An exposed phenylalanine, set in a strand among mostly polar neighbours, was the landmark of this site on the ribosome hibernation promoting factor from Betaproteobacteria. The binder was a nanobody (VHH) of 119 residues, modelled across that strand and the surface around it.

Target sequence: MKIIIHGHHLEVTAAIKAHLNDKLELIKKHFHEIIQINVSLLVDKTQEKEHRQTAELSIHILGKDLFSQAHHQDLYLAIDAAVQKLDKQILKLKERTKNHHLPLHPKHKLDNFAGLNL

Starting nanobody: DVQLVESGGGLVQAGGSLRLSCAASGFTISRYFMYWGRQAPGKGREWVSGIASVTGQPYYADSVKGRFTISRDNAKNTLYLQMNNLKPEDTALYYCARLSNGDDDEDYWGQGTQVTVSS

All structures and outcomes here were computed, so statements about binding describe the predicted quality of an interface, untested by experiment. Numbering runs sequentially along each chain and follows no antibody scheme.

The phenylalanine was target F67, and at the start the binder surrounded it with F33 from CDR1, Y59 from CDR2 and L99 from CDR3. Binder S53 and V54 hydrogen-bonded to target E56, while binder R31 and N101 met target H71. CDR3 also reached target K85 on a helix, and framework residues R45 and W47 lay against target L110 and L116. Each step made a mutation in the incumbent, the best design so far, and was judged against it.

Step 1, F33Y in CDR1, was predicted to impair binding severely. The original phenylalanine had rested against target F67 and L116, with its backbone hydrogen-bonded to target Q69. With tyrosine, the nanobody could not be placed reliably. The added hydroxyl may have been hard to accommodate in those nonpolar surroundings, but there were no dependable new contacts to support that inference.

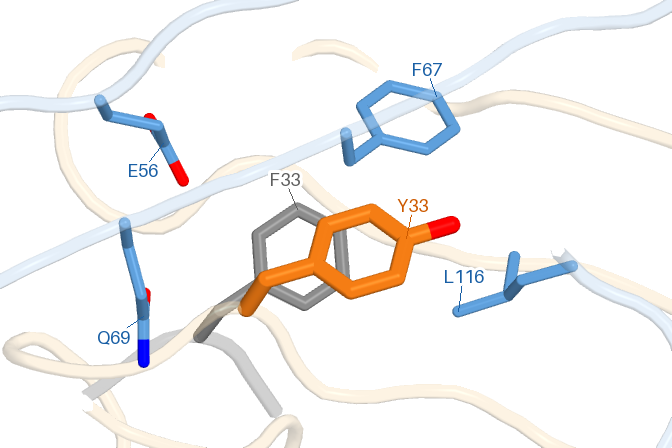
F33Y is shown with the old side chain in gray, the new one in orange, and target E56, F67, Q69 and L116 in blue. Dashes in these pictures mark polar contacts in a single prediction; a bond that most other predictions lack is treated as absent in the text.

Step 2 made Y59V in CDR2, and the design ranked far lower. The tyrosine had lain against target D65 and F67, and again the mutant gave no trustworthy binding geometry. Valine is hydrophobic but has neither the reach nor the flat face of a ring, so it probably left that side of F67 uncovered.

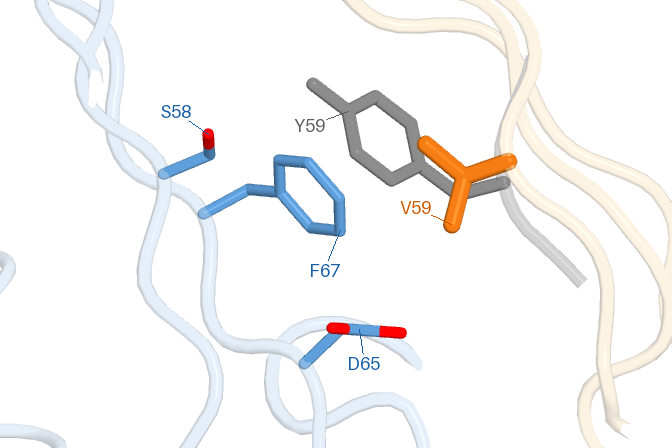
Y59V is shown beside target S58, D65 and F67.

With L99I in CDR3, step 3, the nanobody was predicted to bind more weakly. Isoleucine kept the leucine's contacts with target F67 and S68 and added Q69. Elsewhere, binder R31 gained a hydrogen bond to target H71 as binder N101 lost one, and binder W47 reached target F113. These exchanges did not obviously account for the decline, although branching next to the backbone may have suited the position less well.

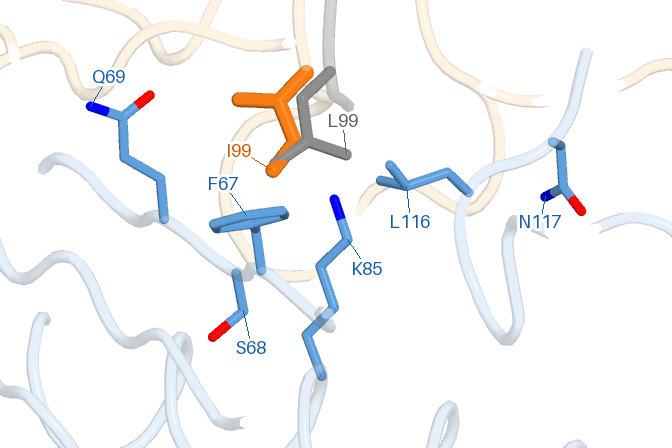
L99I is shown among target residues including F67, S68, Q69 and K85.

V54H in CDR2, step 4, ranked lower than the incumbent. Valine had fitted against target H8, S40, L42 and E56, with a backbone hydrogen bond to E56. Histidine hydrogen-bonded to H8 and still touched L42, but gave up S40 and E56. Binder R31 and S53 also lost hydrogen bonds to target Q69, though binder aromatics gained packing against Q69 and F113. The polar ring seemed to make its new bond at the cost of seating CDR2 properly on the strands.

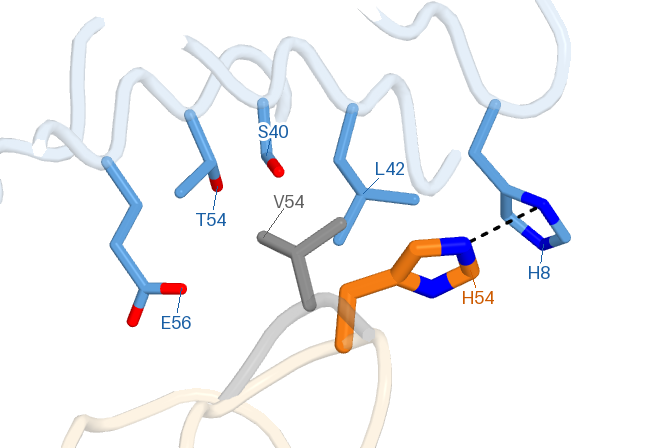
V54H is shown with target H8, S40, L42, T54 and E56.

Step 5 introduced A52M in CDR2 and was predicted to improve binding. Alanine had only grazed target E56, whereas methionine extended along target E56, S58 and F67. A flexible, unbranched side chain can follow an uneven sheet surface, and this one plausibly filled space left empty beside the phenylalanine. In CDR3, N101 gained a hydrogen bond to target Q69 and S100 lost one to target K85. A52M was carried forward.

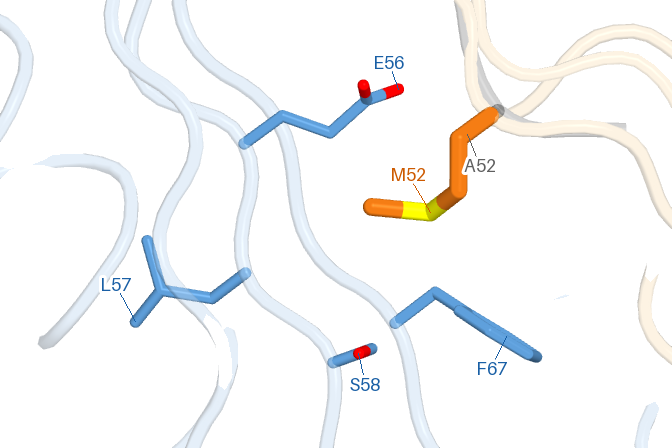
A52M is shown against target E56, L57, S58 and F67.

Step 6 repeated F33Y, now alongside M52, and was predicted to diminish binding. In this incumbent F33 touched only target F67. Tyrosine kept that contact and added a backbone hydrogen bond to target Q69. Binder S100 regained its bond to target K85, but N101 lost its bond to Q69 and G102 its backbone bond to K85. The hydroxyl itself found no partner, and the cost may have come through the rearranged CDR3 contacts.

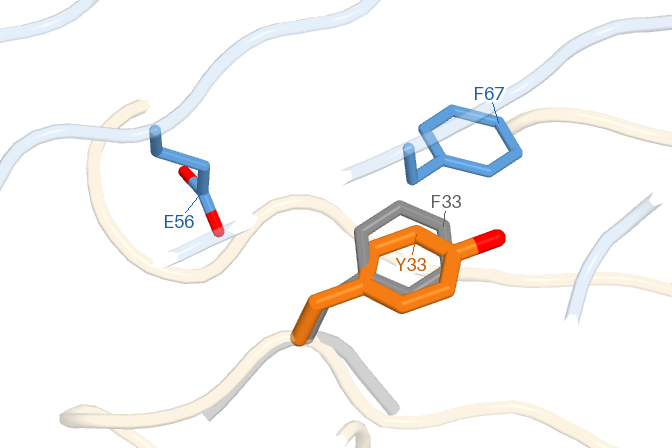
F33Y is shown near target E56 and F67.

In step 7, S53N in CDR2 ranked far lower. Serine had hydrogen-bonded through its side chain to target E56 and Q69. Asparagine kept the Q69 bond and the backbone bond to E56, but lost the side-chain link to that glutamate. Around Q69, binder Y32 and L99 gained contacts while R31 and N101 lost hydrogen bonds. A likely reading was that the short hydroxyl fitted between its partners in a way the longer amide could not.

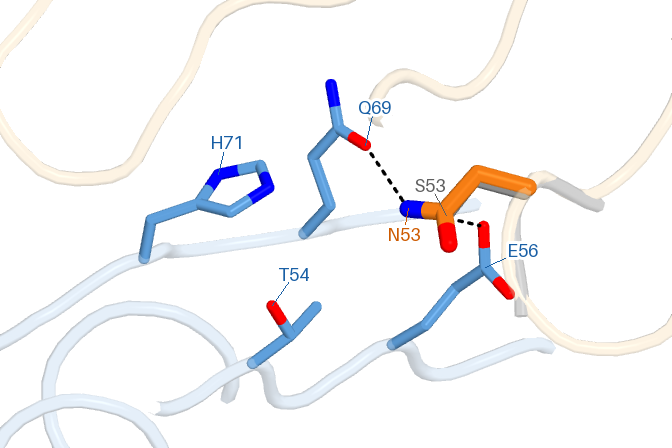
S53N is shown with target T54, E56, Q69 and H71.

Y35T in CDR1, step 8, gave a design predicted to bind much more weakly. In the incumbent, the tyrosine leaned on target A114 and G115, near the C terminus. Threonine made no lasting contact, and the nanobody shifted. Despite some new contacts elsewhere, binder L99 came away from target F67 and S68, and binder Y59 lost a hydrogen bond to target S58. The ring's bulk may therefore have supported the packing of its neighbours.

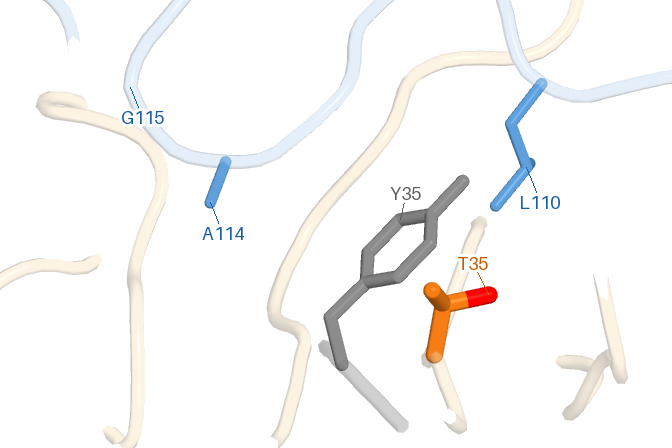
Y35T is shown near target L110, A114 and G115.

Step 9, N101S in CDR3, was predicted to boost binding. Asparagine had pressed against target Q69, A70 and H71 and hydrogen-bonded to Q69 and H71. Serine kept only the bonds to the side chain and backbone of H71. Binder Y32 and L99 now settled against Q69, with L99 adding a backbone hydrogen bond, while binder R31 and S53 lost their bonds to Q69 and R31 its packing on H71. The smaller residue apparently did the essential polar job and left room for its neighbours. The incumbent became A52M/N101S.

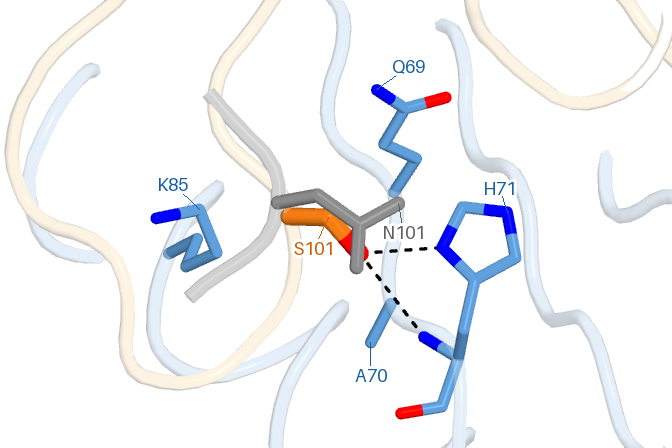
N101S is shown with target Q69, A70, H71 and K85.

L99F followed in step 10 and ranked far lower. The CDR3 leucine had by now been touching target F67, S68 and Q69, with its backbone bonded to Q69. Phenylalanine retained only S68. The nanobody moved, and although binder R31 and S53 recovered their bonds to Q69, binder S101 and G102 lost theirs to the backbones of target H71 and Q69. Together with L99I, this suggested that leucine's shape mattered beyond its hydrophobicity.

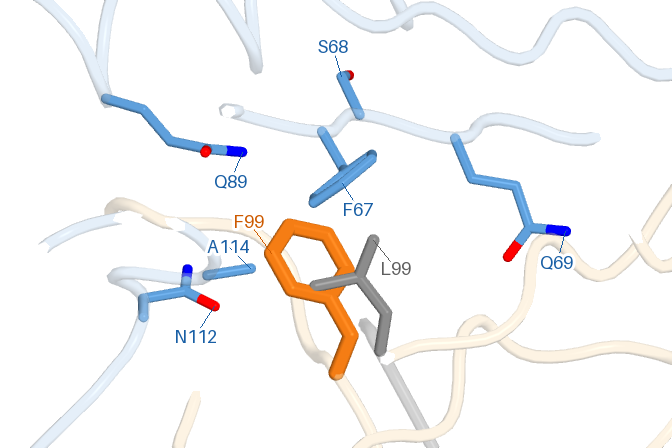
L99F is shown with target F67, S68, Q69, Q89, N112 and A114.

Step 11 placed T55E in CDR2 and left predicted binding essentially unchanged. Threonine had scarcely reached target S40, while glutamate lay against target H6 and H8 and hydrogen-bonded to H8. Ordering and partly desolvating a flexible, charged side chain may have cost as much as those contacts returned. The incumbent kept its threonine.

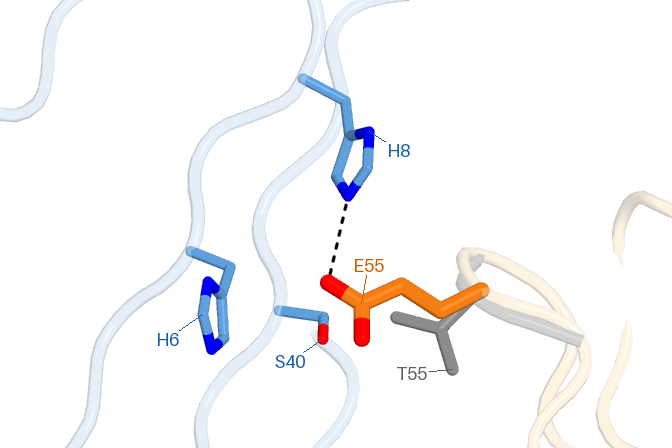
T55E is shown beside target H6, H8 and S40.

D107I in CDR3, step 12, was predicted to impair binding. Neither residue made a persistent contact with the target, yet the nanobody changed position. Binder Y32 and L99 lost their hold on target Q69, while binder R31 and S53 returned to it, undoing much of the rearrangement seen with N101S. The effect was presumably indirect, perhaps because the aspartate helped set the shape of the loop.

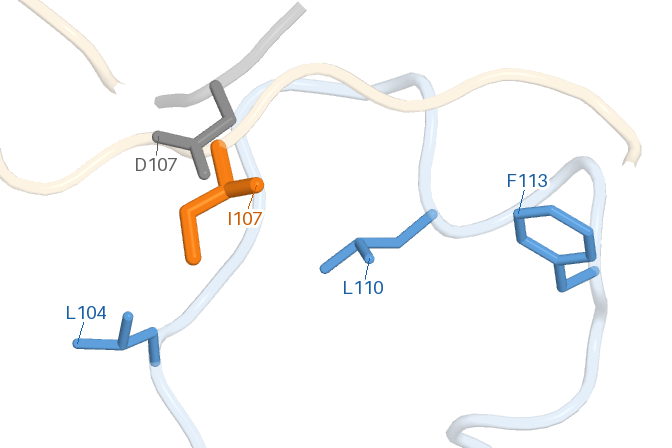
D107I is shown with target L104, L110 and F113.

In step 13, Y35F in CDR1 ranked level with the incumbent and was not kept. The tyrosine had no stable target contact in this background. Phenylalanine touched target L116, which binder W47 also now reached. Set beside Y35T, the result suggested that the hydroxyl was dispensable and the ring was the useful part.

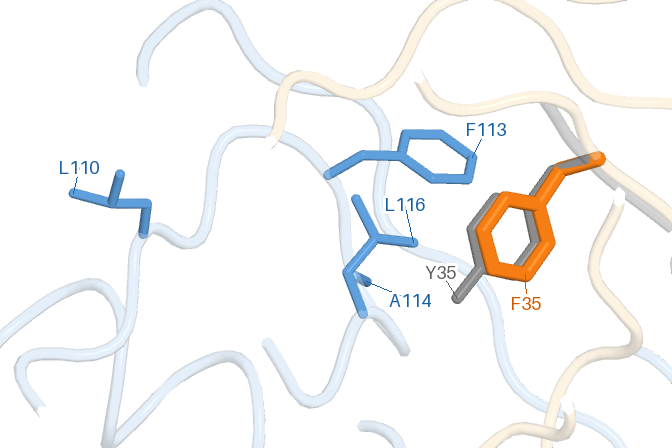
Y35F is shown near target L110, F113, A114 and L116.

Step 14, Y32W in CDR1, made no clear difference to predicted binding. Tyrosine had contacted target Q69 and H71, and tryptophan contacted H71 alone. The position seemed to tolerate a larger ring without making use of it, and tyrosine stayed.

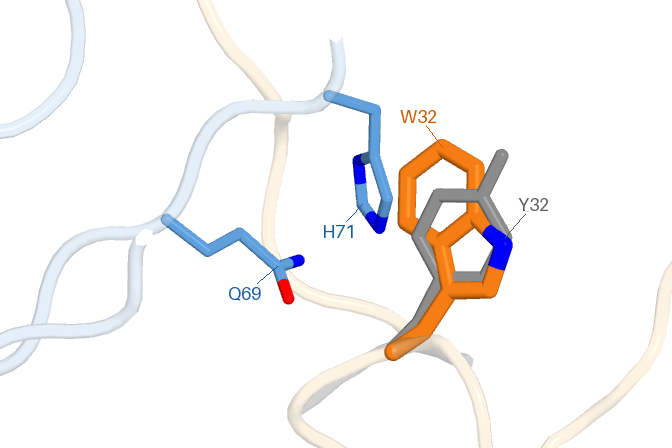
Y32W is shown against target Q69 and H71.

The ranking also held steady for D104Q in CDR3, step 15. Both residues hydrogen-bonded to target K85 through the backbone, which may explain why the side chain and its charge mattered little. The binding geometry did shift, bringing binder R31 to target T54 and binder R45 and W109 to target L118, but with no net predicted benefit. The mutation was dropped.

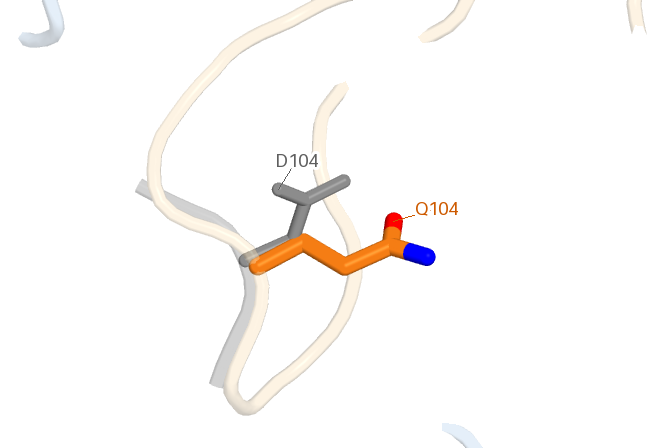
D104Q is shown alone, with no target residue near enough to be drawn.

Step 16 made S101Y in CDR3 and was predicted to diminish binding sharply. Tyrosine lay against target H71 and made a backbone hydrogen bond to target K85, but the serine's bonds to H71 were gone. The nanobody shifted, and binder Y32 and L99 again gave way to R31 and S53 at target Q69. Across serine, asparagine and tyrosine, the position appeared to prefer a small side chain able to hydrogen-bond to H71.

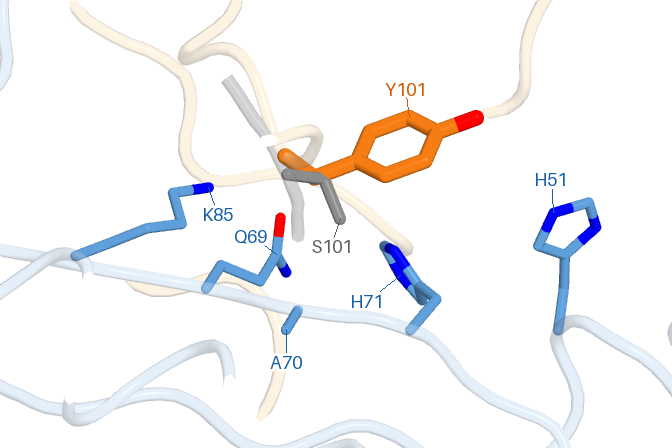
S101Y is shown with target H51, Q69, A70, H71 and K85.

With V54I in CDR2, step 17, the design was predicted to bind more tightly. Isoleucine preserved the valine's contacts with target H8, S40 and L42 and its backbone hydrogen bond to target E56, and it also reached target L41 and T54. Where histidine had disrupted this arrangement, one extra carbon on the same branched scaffold probably just filled the patch more completely. V54I joined the incumbent.

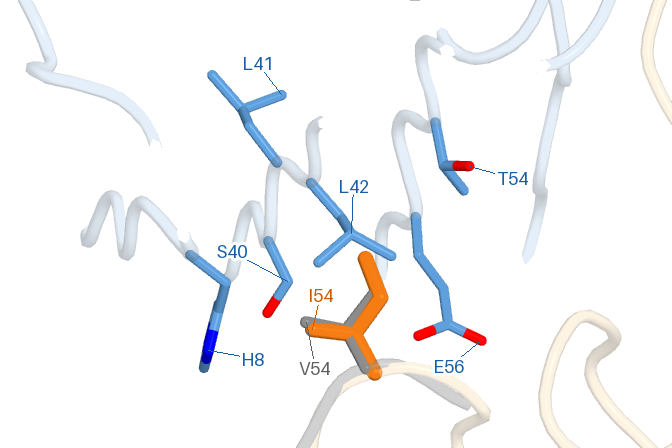
V54I is shown against target H8, S40, L41, L42, T54 and E56.

Step 18 tried F33Y in this new background, and it ranked about the same as the incumbent. Both rings rested on target F67, with the same backbone hydrogen bond to target Q69, and phenylalanine was retained. The same mutation had thus carried a large penalty, a plain one and none, depending on the surrounding design. The contacts did not fully explain that trend, but the hydroxyl never brought a predicted gain.

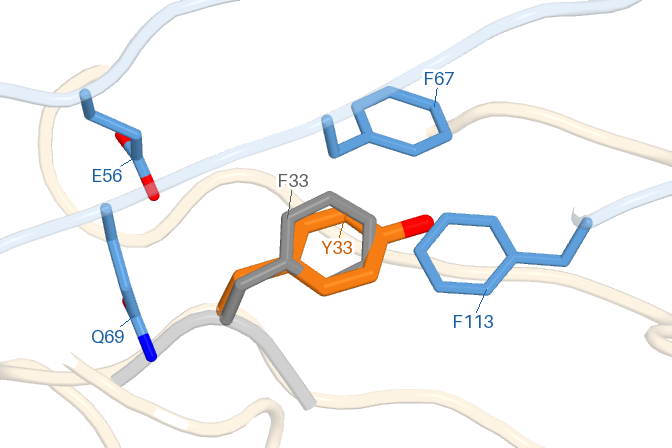
F33Y is shown with target E56, F67, Q69 and F113.

The best design overall was A52M/N101S/V54I, which ranked far higher than the starting nanobody and had a confidently predicted interface.

Final sequence: DVQLVESGGGLVQAGGSLRLSCAASGFTISRYFMYWGRQAPGKGREWVSGIMSITGQPYYADSVKGRFTISRDNAKNTLYLQMNNLKPEDTALYYCARLSSGDDDEDYWGQGTQVTVSS

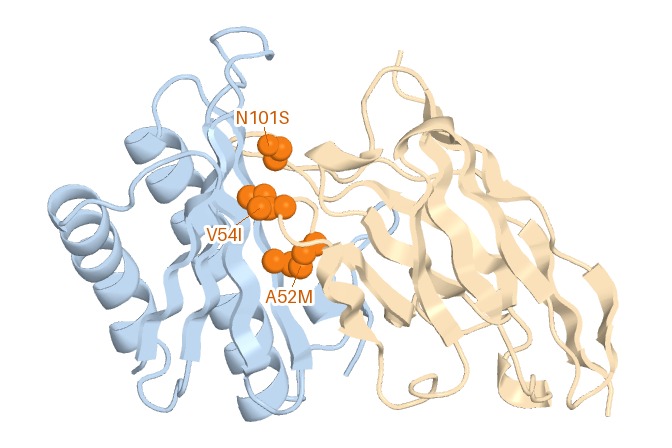
The whole final complex is shown with the target in pale blue, the binder in pale orange, and the side chains changed by A52M/N101S/V54I as orange spheres.

Taken together, the predictions favored a binder that enclosed target F67 in well-fitted nonpolar side chains: aromatics at 33 and 59, methionine at 52 and leucine at 99, joined in the final model by W47. They also favored isoleucine at 54 for the patch around target H8, S40 and L42, and an aromatic ring at 35, facing the target's C-terminal segment. The polar contacts were best served by small residues, with serine at 53 for target E56 and serine at 101 for target H71. Backbone hydrogen bonds to target E56, Q69, H71 and K85 completed the network, along with binder R31, which was never mutated and ended in a salt bridge with target D44.

The predictions argued against replacing the binder's rings at 35 or 59 with short branched residues, enlarging either serine, reshaping L99, putting a polar ring at 54, or trading D107 for a hydrophobic residue such as isoleucine. Tyrosine at 33 was neutral at best, and the mutations tried at 32, 55 and 104 brought no advantage. What they rewarded was added aliphatic bulk where the strands had room for it, and compact hydroxyl side chains where hydrogen bonds had to be made at close quarters.